# Design review: a nanobody against HypA

The target is the hydrogenase maturation factor HypA from Methylococcales: MHELSLCEDLLDQVKNLARQHQATKVASITVKIGVLSGVEPLLLQSAFEINRVDTIADGAVLIIERQAAQIVCEQCGIESEVPANRLYCPVCQSRDTRLTAGSEMILERLELDTLA

The starting binder is a nanobody (VHH): QVQLVESGGGLVQPGGSLRLSCAASGFTDGITSMGWYRQAPGKQRELVARFYRSGSTDYADSVKGRFTISGDNAKNTVYLQMNSLKPEDTAVYYCNAEERLPGEHTLSLLYWGQGTQVTVSS

The two are predicted to dock like this:
């Protein structure tokens, strides 16, 4: 399952960061999931419940935020938030646009417990 | 690696004052703000005050006018002056620091202290 693989990669990143910062526990993990990423939040949450066991993140809450599709218009230069099924510039109606957000899963925030 | 050391809690009568301190040590270059949260028994942890490296501050409505947060960026230390204390202020007060890591996507790391007890009772 795609979400299982993504969760393994996420937890590897979290464990490495926690180790580098000498954390004793991860309290929360916040990710942004792009509407065009193909990642299903409920499946990711289920994968997390499985993969967190016996890790530094075992007590952590996974917080998922949705990221809307964002484009930059190559004709007028304006950045816009757009529906996932219509990647046209809403200002000038050009189809000549480049996606700038909404296609990825991004690790945004970690809450870490450290030695006192 | 960021380590937080809190001090200044204790027992005080209503109307009294306390001053809390929190010093950050370790690799503190990326710290952009520090602040205080509190948690009373049976309640959720709530923001009390936050100090930004820019000098800006935020306060919870319940403490405005009574509490003052200040910071010493050179020492990576924040202070919370708590005046006109009320029994409702009784809680464990937790220091918190935010570090921002640069990169393609900015990542925030949040660190918590172990907490210091403040008790306001007659």
């Amino acid at each position: 399952m795609h979400e299982l693989s993504l969760c393994e990669d996420l937890l590897d990143q979290v464990k490495n960061l926690a180790r580098q910062h000498q954390a004793t526990k991860v309290a929360s993990i916040t990710v942004k999931i792009g509407v065009l990423s193909g990642v299903e939040p409920l499946l990711l949450q289920s994968a997390f419940e499985i993969n967190r066991v016996d890790t530094i993140a075992d007590g952590a809450v996974l917080i998922i935020e949705r990221q809307a599709a964002q484009i930059v218009c190559e004709q007028c230069g304006i950045e816009s938030e757009v529906p996932a099924n219509r990647l046209y510039c809403p200002v000038c109606q050009s189809r000549d646009t480049r996606l700038t957000a909404g296609s990825e899963m991004i690790l945004e925030r970690l809450e870490l417990d450290t030695l006192a | 690696q960021v380590q937080l050391v809190e001090s200044g809690g204790g027992l005080v009568q209503p109307g009294g004052s306390l001053r809390l301190s929190c010093a950050a040590s370790g690799f503190t270059d990326g710290i952009t703000s520090m602040g205080w949260y509190r948690q009373a028994p049976g309640k959720q942890r709530e923001l009390v005050a936050r100090f930004y490296r820019s000098g800006s501050t935020d306060y919870a409505d319940s403490v405005k006018g009574r509490f003052t947060i200040s910071g010493d960026n050179a020492k990576n230390t924040v202070y919370l002056q708590m005046n006109s204390l009320k029994p409702e202020d009784t809680a464990v007060y937790y220091c918190n620091a935010e570090e921002r890591l640069p990169g393609e996507h900015t990542l925030s790391l949040l660190y918590w202290g172990q907490g210091t007890q403040v008790t306001v009772s007659s």

The site combines a HypA strand running from Glu104 to Leu112, a helix bearing Leu17 and His21, and nearby loops. The nanobody's third binding loop, CDR3, pairs with the strand through backbone hydrogen bonds from binder Ser108 and Leu110, while binder Leu107, Leu109 and Tyr111 touch both strand and helix.

Numbering is sequential along each chain and follows no antibody scheme. Residues belong to the binder unless marked as target or HypA. All structures and binding effects here are predictions, and none has been measured.

## 1. Aspartate 29 to serine, leucine 110 to tryptophan

This pair is predicted to strengthen binding over the starting design. Trp110 keeps leucine's backbone bonds to target Leu110 and Leu112 and still lies against target Arg109 and Glu111, whose long side chains may suit a broad ring. Position 29, in CDR1, has no stable contact before or after, and neither substitution can be credited alone. Both carry forward into the reference, the best design so far, on which each new design is built.

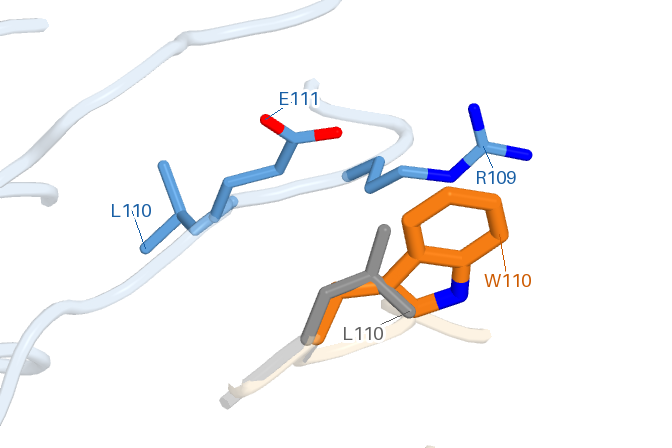
Leucine 110 to tryptophan, with the old side chain gray, the new one orange, and target Arg109, Leu110 and Glu111 blue. Only one of the repeated predictions is pictured each time, with dashes for its possible hydrogen bonds; only those that persist from model to model count as bonds in the text.

## 2. Serine 108 to proline, leucine 109 to proline, tyrosine 111 to aspartate

By the model, this design is far less likely to bind, and it has no reliable placement on HypA. In the reference, Ser108 bonds to the backbone of target Glu108 and Leu110, while Leu109 and Tyr111 reach target His21 and Leu112. Proline lacks an amide hydrogen and fits strands poorly, so the prolines probably disrupt the pairing.

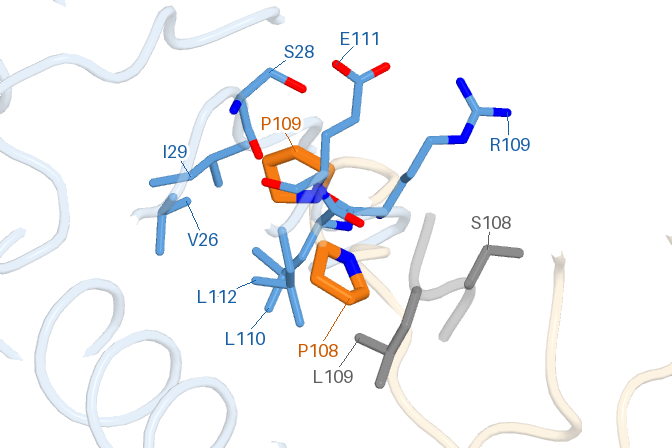
Prolines at 108 and 109, overlaid on the reference pose near target Arg109, Leu110, Glu111 and Leu112.

## 3. Leucine 107 to isoleucine, leucine 109 to serine

These substitutions are expected to reduce affinity sharply, and no dependable bound arrangement emerges. Isoleucine keeps position 107 nonpolar, but serine is too small and polar to reproduce the packing of Leu109 against target His21, Leu110 and Leu112. That loss is the likelier cause, although it is not isolated.

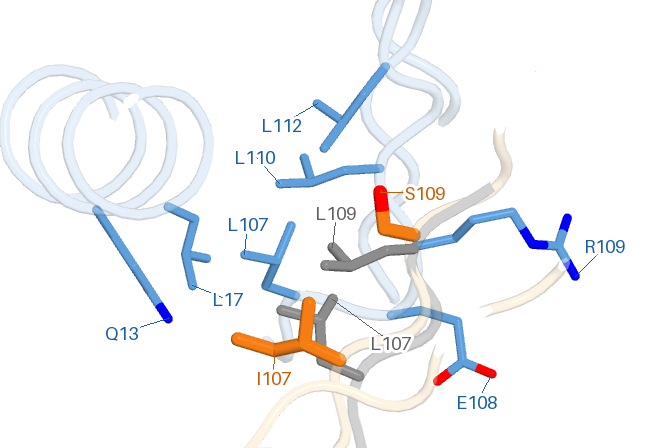
Isoleucine 107 and serine 109, overlaid on the reference pose near target Leu17, Leu107, Leu110 and Leu112.

## 4. Tyrosine 111 to aspartate

Alone, this substitution is predicted to be neutral, and the reference stands. Aspartate keeps a hydrogen bond to target His21 and contact with target Thr114, but gives up target Leu112. New bonds from framework Trp112 to target Glu111 and Leu112 may offset this and the contacts lost by Gln1, Val2 and Leu101. The result points further toward the prolines in design 2.

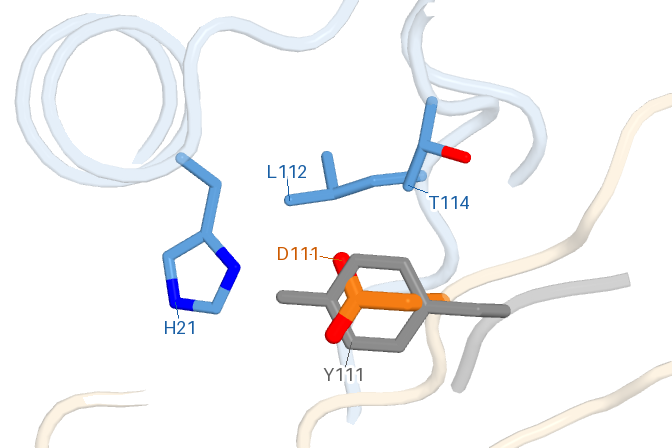
Tyrosine 111 to aspartate beside target His21, Leu112 and Thr114.

## 5. Tyrosine 111 to phenylalanine

Expected affinity stays about the same, so tyrosine is retained. Without the hydroxyl, the ring cannot make tyrosine's hydrogen bond to target His21, yet it rests against target His21, Leu112 and Thr114. That bond appears dispensable.

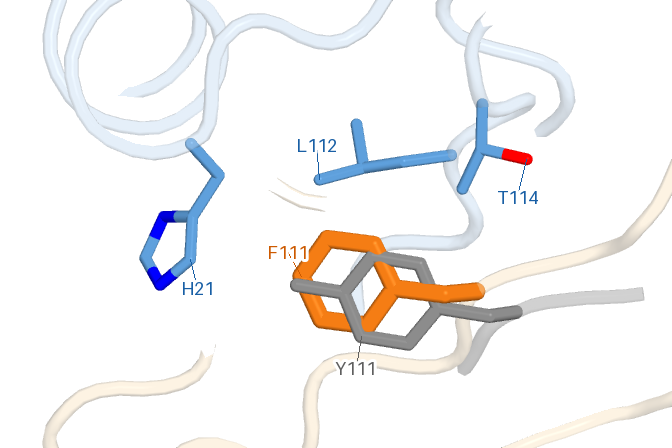
Tyrosine 111 to phenylalanine beside target His21, Leu112 and Thr114.

## 6. Serine 108 to arginine

Arginine here is predicted to weaken binding. It preserves the backbone pairing and adds a salt bridge to target Glu108. Elsewhere Trp112 gains hydrogen bonds, but Leu109 leaves target Leu112 and Val2 loses its bond to target Thr114. Those losses may outweigh the charge pair, which must compete with water.

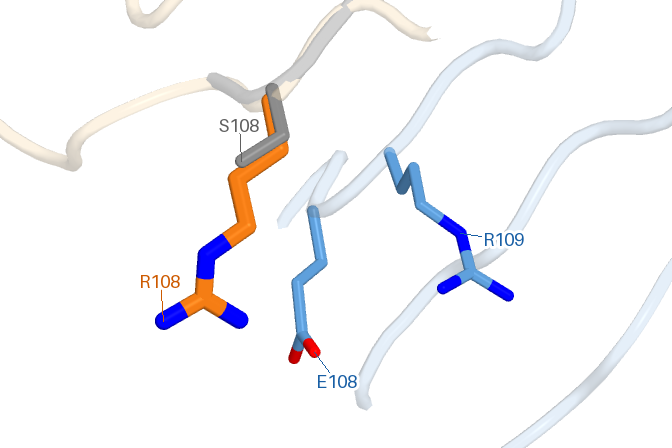
Serine 108 to arginine with target Glu108 and Arg109.

## 7. Histidine 105 to arginine, threonine 106 to arginine

The two arginines are predicted to be deleterious. At 105, a hydrogen bond to target Glu104 becomes a salt bridge, and contact with target Ile106 persists. Thr106 only grazes the target, Arg106 finds no lasting partner, and Leu101 loses target His21. Again, an added salt bridge does not ensure a predicted gain.

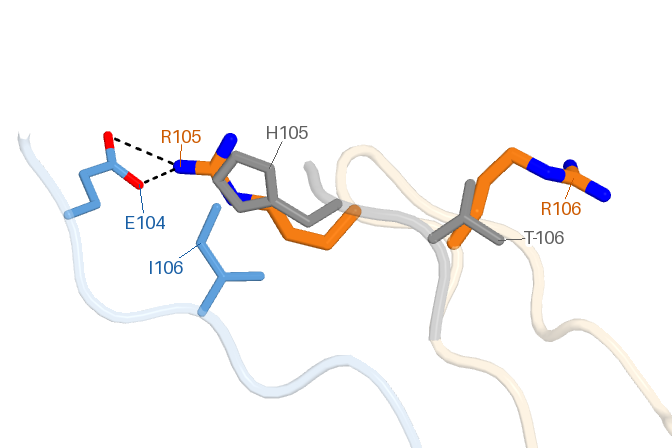
Arginine substitutions at 105 and 106 with target Glu104 and Ile106.

## 8. Tyrosine 111 to methionine

Methionine is expected to enhance affinity, and this design becomes the reference. It replaces the hydrogen bond to target His21 with packing and keeps target Leu112 and Thr114. Trp112 gains bonds to the target strand, but it also does so with Asp111, and Phe111 touches the same three residues as methionine. Since both are predicted to be neutral, the advantage may lie in the closer fit of a flexible nonpolar chain.

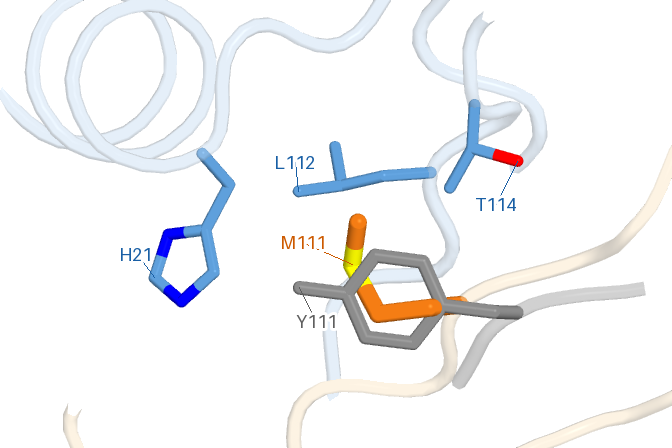
Tyrosine 111 to methionine beside target His21, Leu112 and Thr114.

## 9. Leucine 107 to arginine

This substitution is predicted to weaken binding greatly. Leucine contacts target Leu107, Glu108 and Arg109, whereas arginine retains only the first. A plausible cost is placing a charged group beside a nonpolar target residue with no salt bridge to compensate.

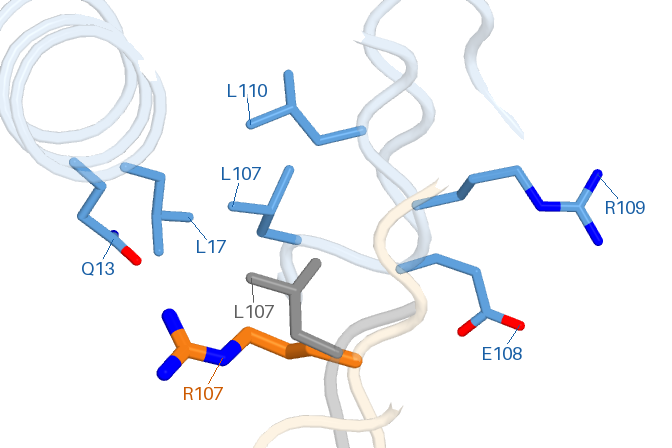
Leucine 107 to arginine near target Leu17, Leu107, Glu108 and Arg109.

## 10. Leucine 107 to isoleucine, serine 108 to glutamine, methionine 111 to tyrosine

Together these are predicted to be beneficial, and all three enter the reference. Gln108 keeps the backbone pairing and adds a hydrogen bond to target Arg109, whose charged tip suits a neutral amide partner. Ile107 touches only target Leu107, suggesting that fewer contacts alone do not explain design 9. The restored Tyr111 lies against target Leu112 and Thr114 without engaging target His21.

Framework Gln1 gains contacts with target Gln22, Asp113 and Thr114, while Trp112 loses backbone pairing. No single substitution can take the credit.

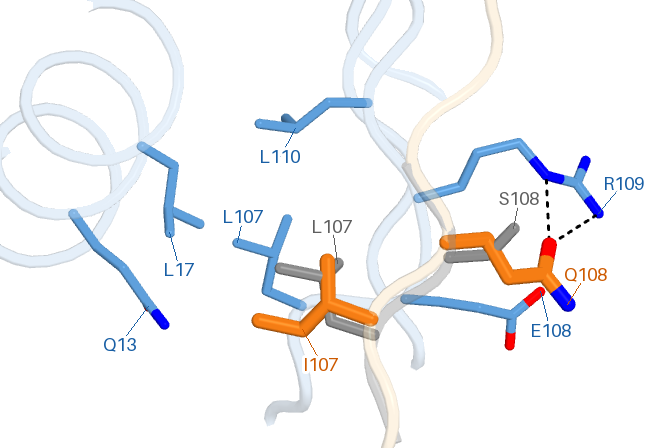
Isoleucine 107 and glutamine 108 substitutions near target Leu107, Glu108, Arg109 and Leu110.

## 11. Isoleucine 107 to threonine, glutamine 108 to methionine

The model makes this design much less likely to bind, and positions it differently. Thr107 moves from target Leu107 to target Arg109 and Glu111. Met108 meets target His21 and keeps the backbone bond to target Leu110, but loses the bonds to target Glu108 and Arg109. Neighboring strand residues face opposite ways, so reversing the nonpolar and polar pattern may upset the alignment.

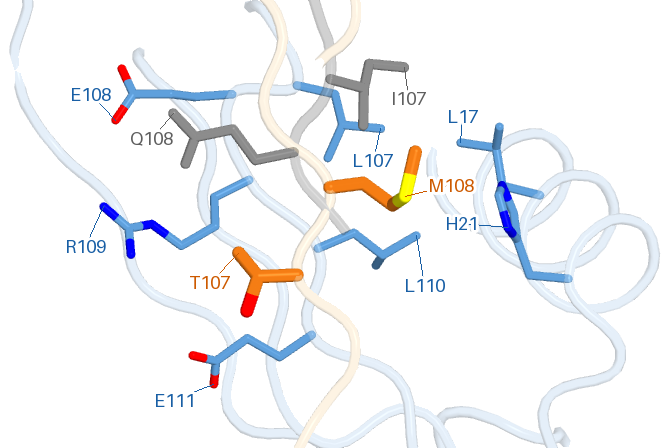
Threonine 107 and methionine 108 substitutions with target His21, Leu107, Arg109 and Glu111.

## 12. Leucine 109 to isoleucine

Isoleucine is expected to reduce affinity. It still meets target Leu110 and Leu112 but no longer reaches target His21, and Trp112 loses its bond to target Thr114. Because the two side chains are isomers, shape probably matters: branching next to the backbone may span strand and helix less well.

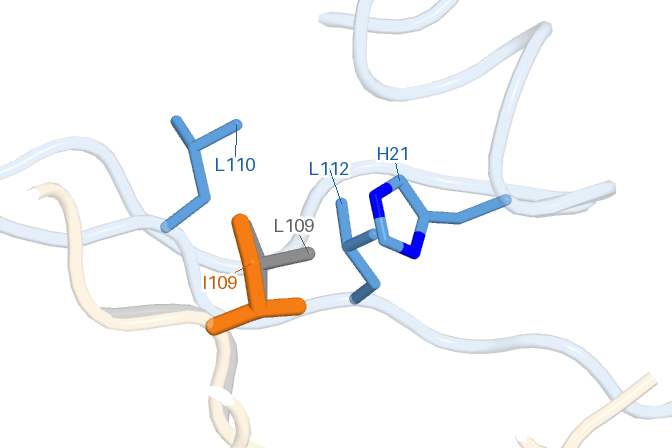
Leucine 109 to isoleucine with target His21, Leu110 and Leu112.

## 13. Threonine 28 to proline, leucine 109 to tyrosine

This pair is predicted to be strongly deleterious. Pro28 gives up threonine's contact with target His21. Tyr109 keeps target His21 and Leu110 but trades target Leu112 for target Leu17, and Gln1 loses several loop contacts while gaining one. The ring may be too bulky, or proline may distort CDR1.

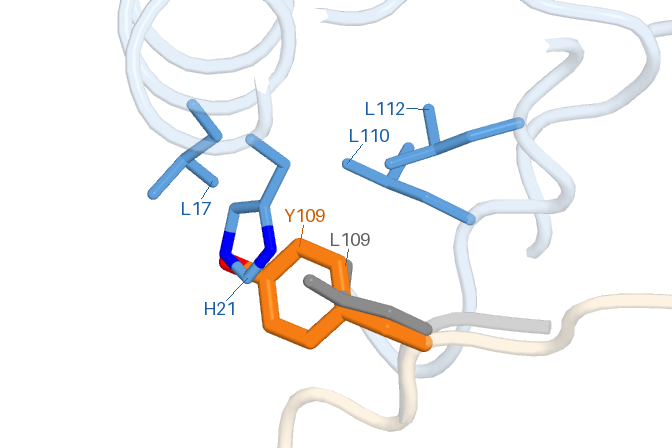
Leucine 109 to tyrosine with target Leu17, His21, Leu110 and Leu112.

## 14. Glutamate 99 to aspartate, threonine 106 to isoleucine

Predicted binding weakens markedly. In the reference, Glu99 hydrogen-bonds to target His21, which aspartate, one carbon shorter, scarcely reaches. Position 106 stays at the fringe with either side chain, while Gln1 and Val2 lose contacts with target residues 113 to 115. Lost reach at 99 is a reasonable explanation, though an effect of Ile106 on the loop remains possible.

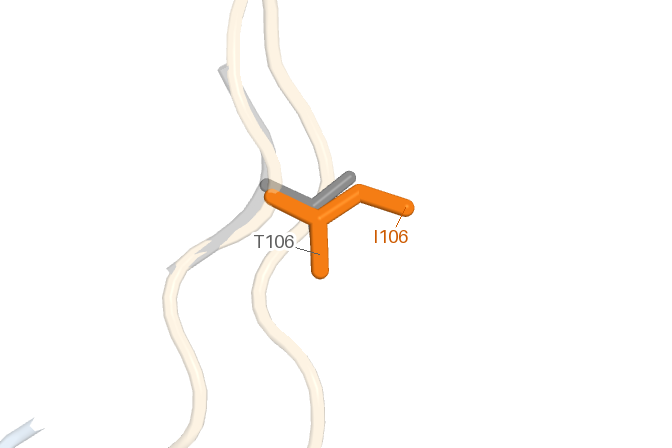
Threonine 106 to isoleucine, with no target residue near enough to draw.

## 15. Threonine 28 to isoleucine, isoleucine 107 to valine

A large drop in affinity is expected. Ile28 loses contact with target His21, and Gln1 releases target Gln22, Asp113 and Thr114. Val107 still touches target Leu107, though with less nonpolar surface. The losses echo design 13 and suggest a role for Thr28, but neither design changes it alone.

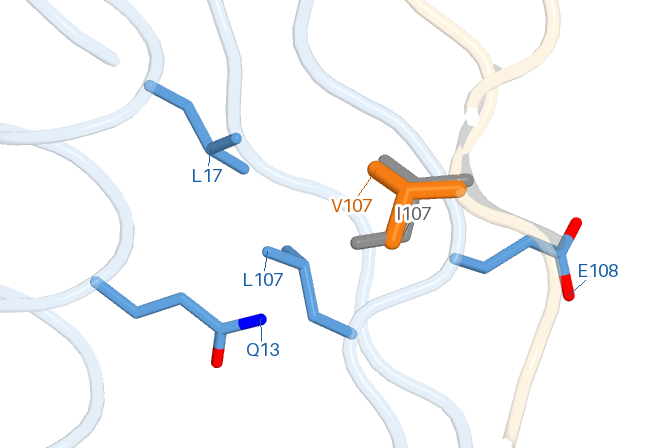
Isoleucine 107 to valine near target Gln13, Leu17, Leu107 and Glu108.

## 16. Serine 29 to asparagine, isoleucine 107 to proline, leucine 109 to histidine

Binding becomes far less likely, by the model, which finds no convincing complex. Ser29 only brushes target His21 in the reference, so the CDR3 substitutions are the stronger suspects. Proline may bend the backbone beside the paired segment, and histidine brings a polar ring to where Leu109 meets two target leucines.

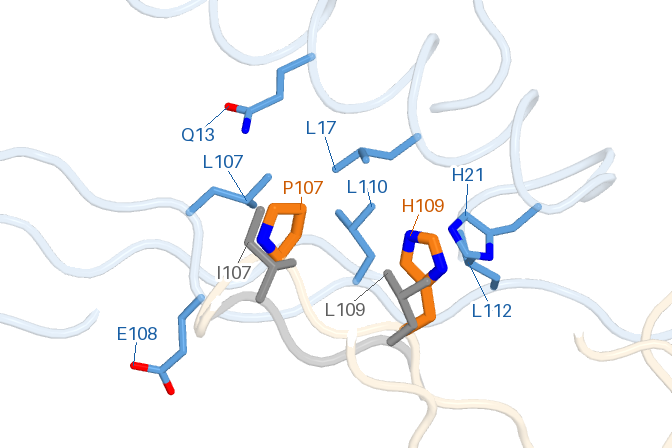
Proline 107 and histidine 109, overlaid on the reference pose near target His21, Leu107, Leu110 and Leu112.

## What HypA wants from a binder

Design 10 is the best overall: QVQLVESGGGLVQPGGSLRLSCAASGFTSGITSMGWYRQAPGKQRELVARFYRSGSTDYADSVKGRFTISGDNAKNTVYLQMNSLKPEDTAVYYCNAEERLPGEHTIQLWYWGQGTQVTVSS

It differs from the start by Ser29, Ile107, Gln108 and Trp110. By the model it is far more likely to bind, and its interface is predicted with confidence.

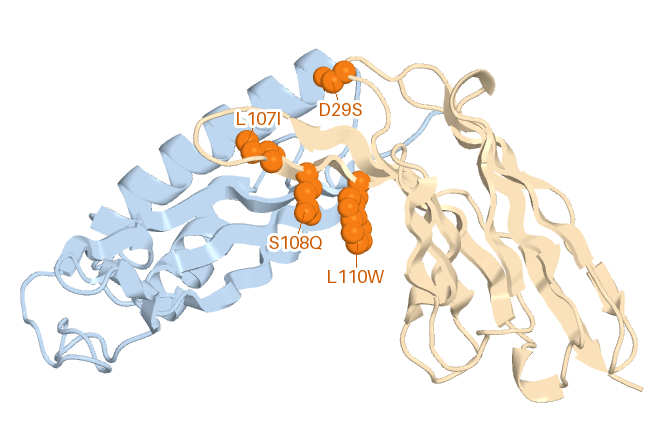
The final complex, with HypA pale blue, the nanobody pale orange and side chains that differ from the start as orange spheres.

The predictions favor a CDR3 strand that pairs with HypA through the backbone of positions 108 and 110. They prefer leucine or isoleucine at 107, and leucine at 109 to span target His21, Leu110 and Leu112. Facing target Arg109, they favor a neutral polar residue at 108 and tryptophan at 110, though glutamine and tryptophan each arrive with other substitutions. Position 111 is tolerant: methionine helps on its own but is untested alongside Ile107 and Gln108. Thr28 and Glu99, both touching target His21, appear worth keeping on the evidence of paired substitutions.

The predictions disfavor proline at 107 to 109, arginines introduced across 105 to 108, and smaller, bulkier or differently branched residues at 109. Strand pairing and well-fitted nonpolar packing appear to count for more than added salt bridges.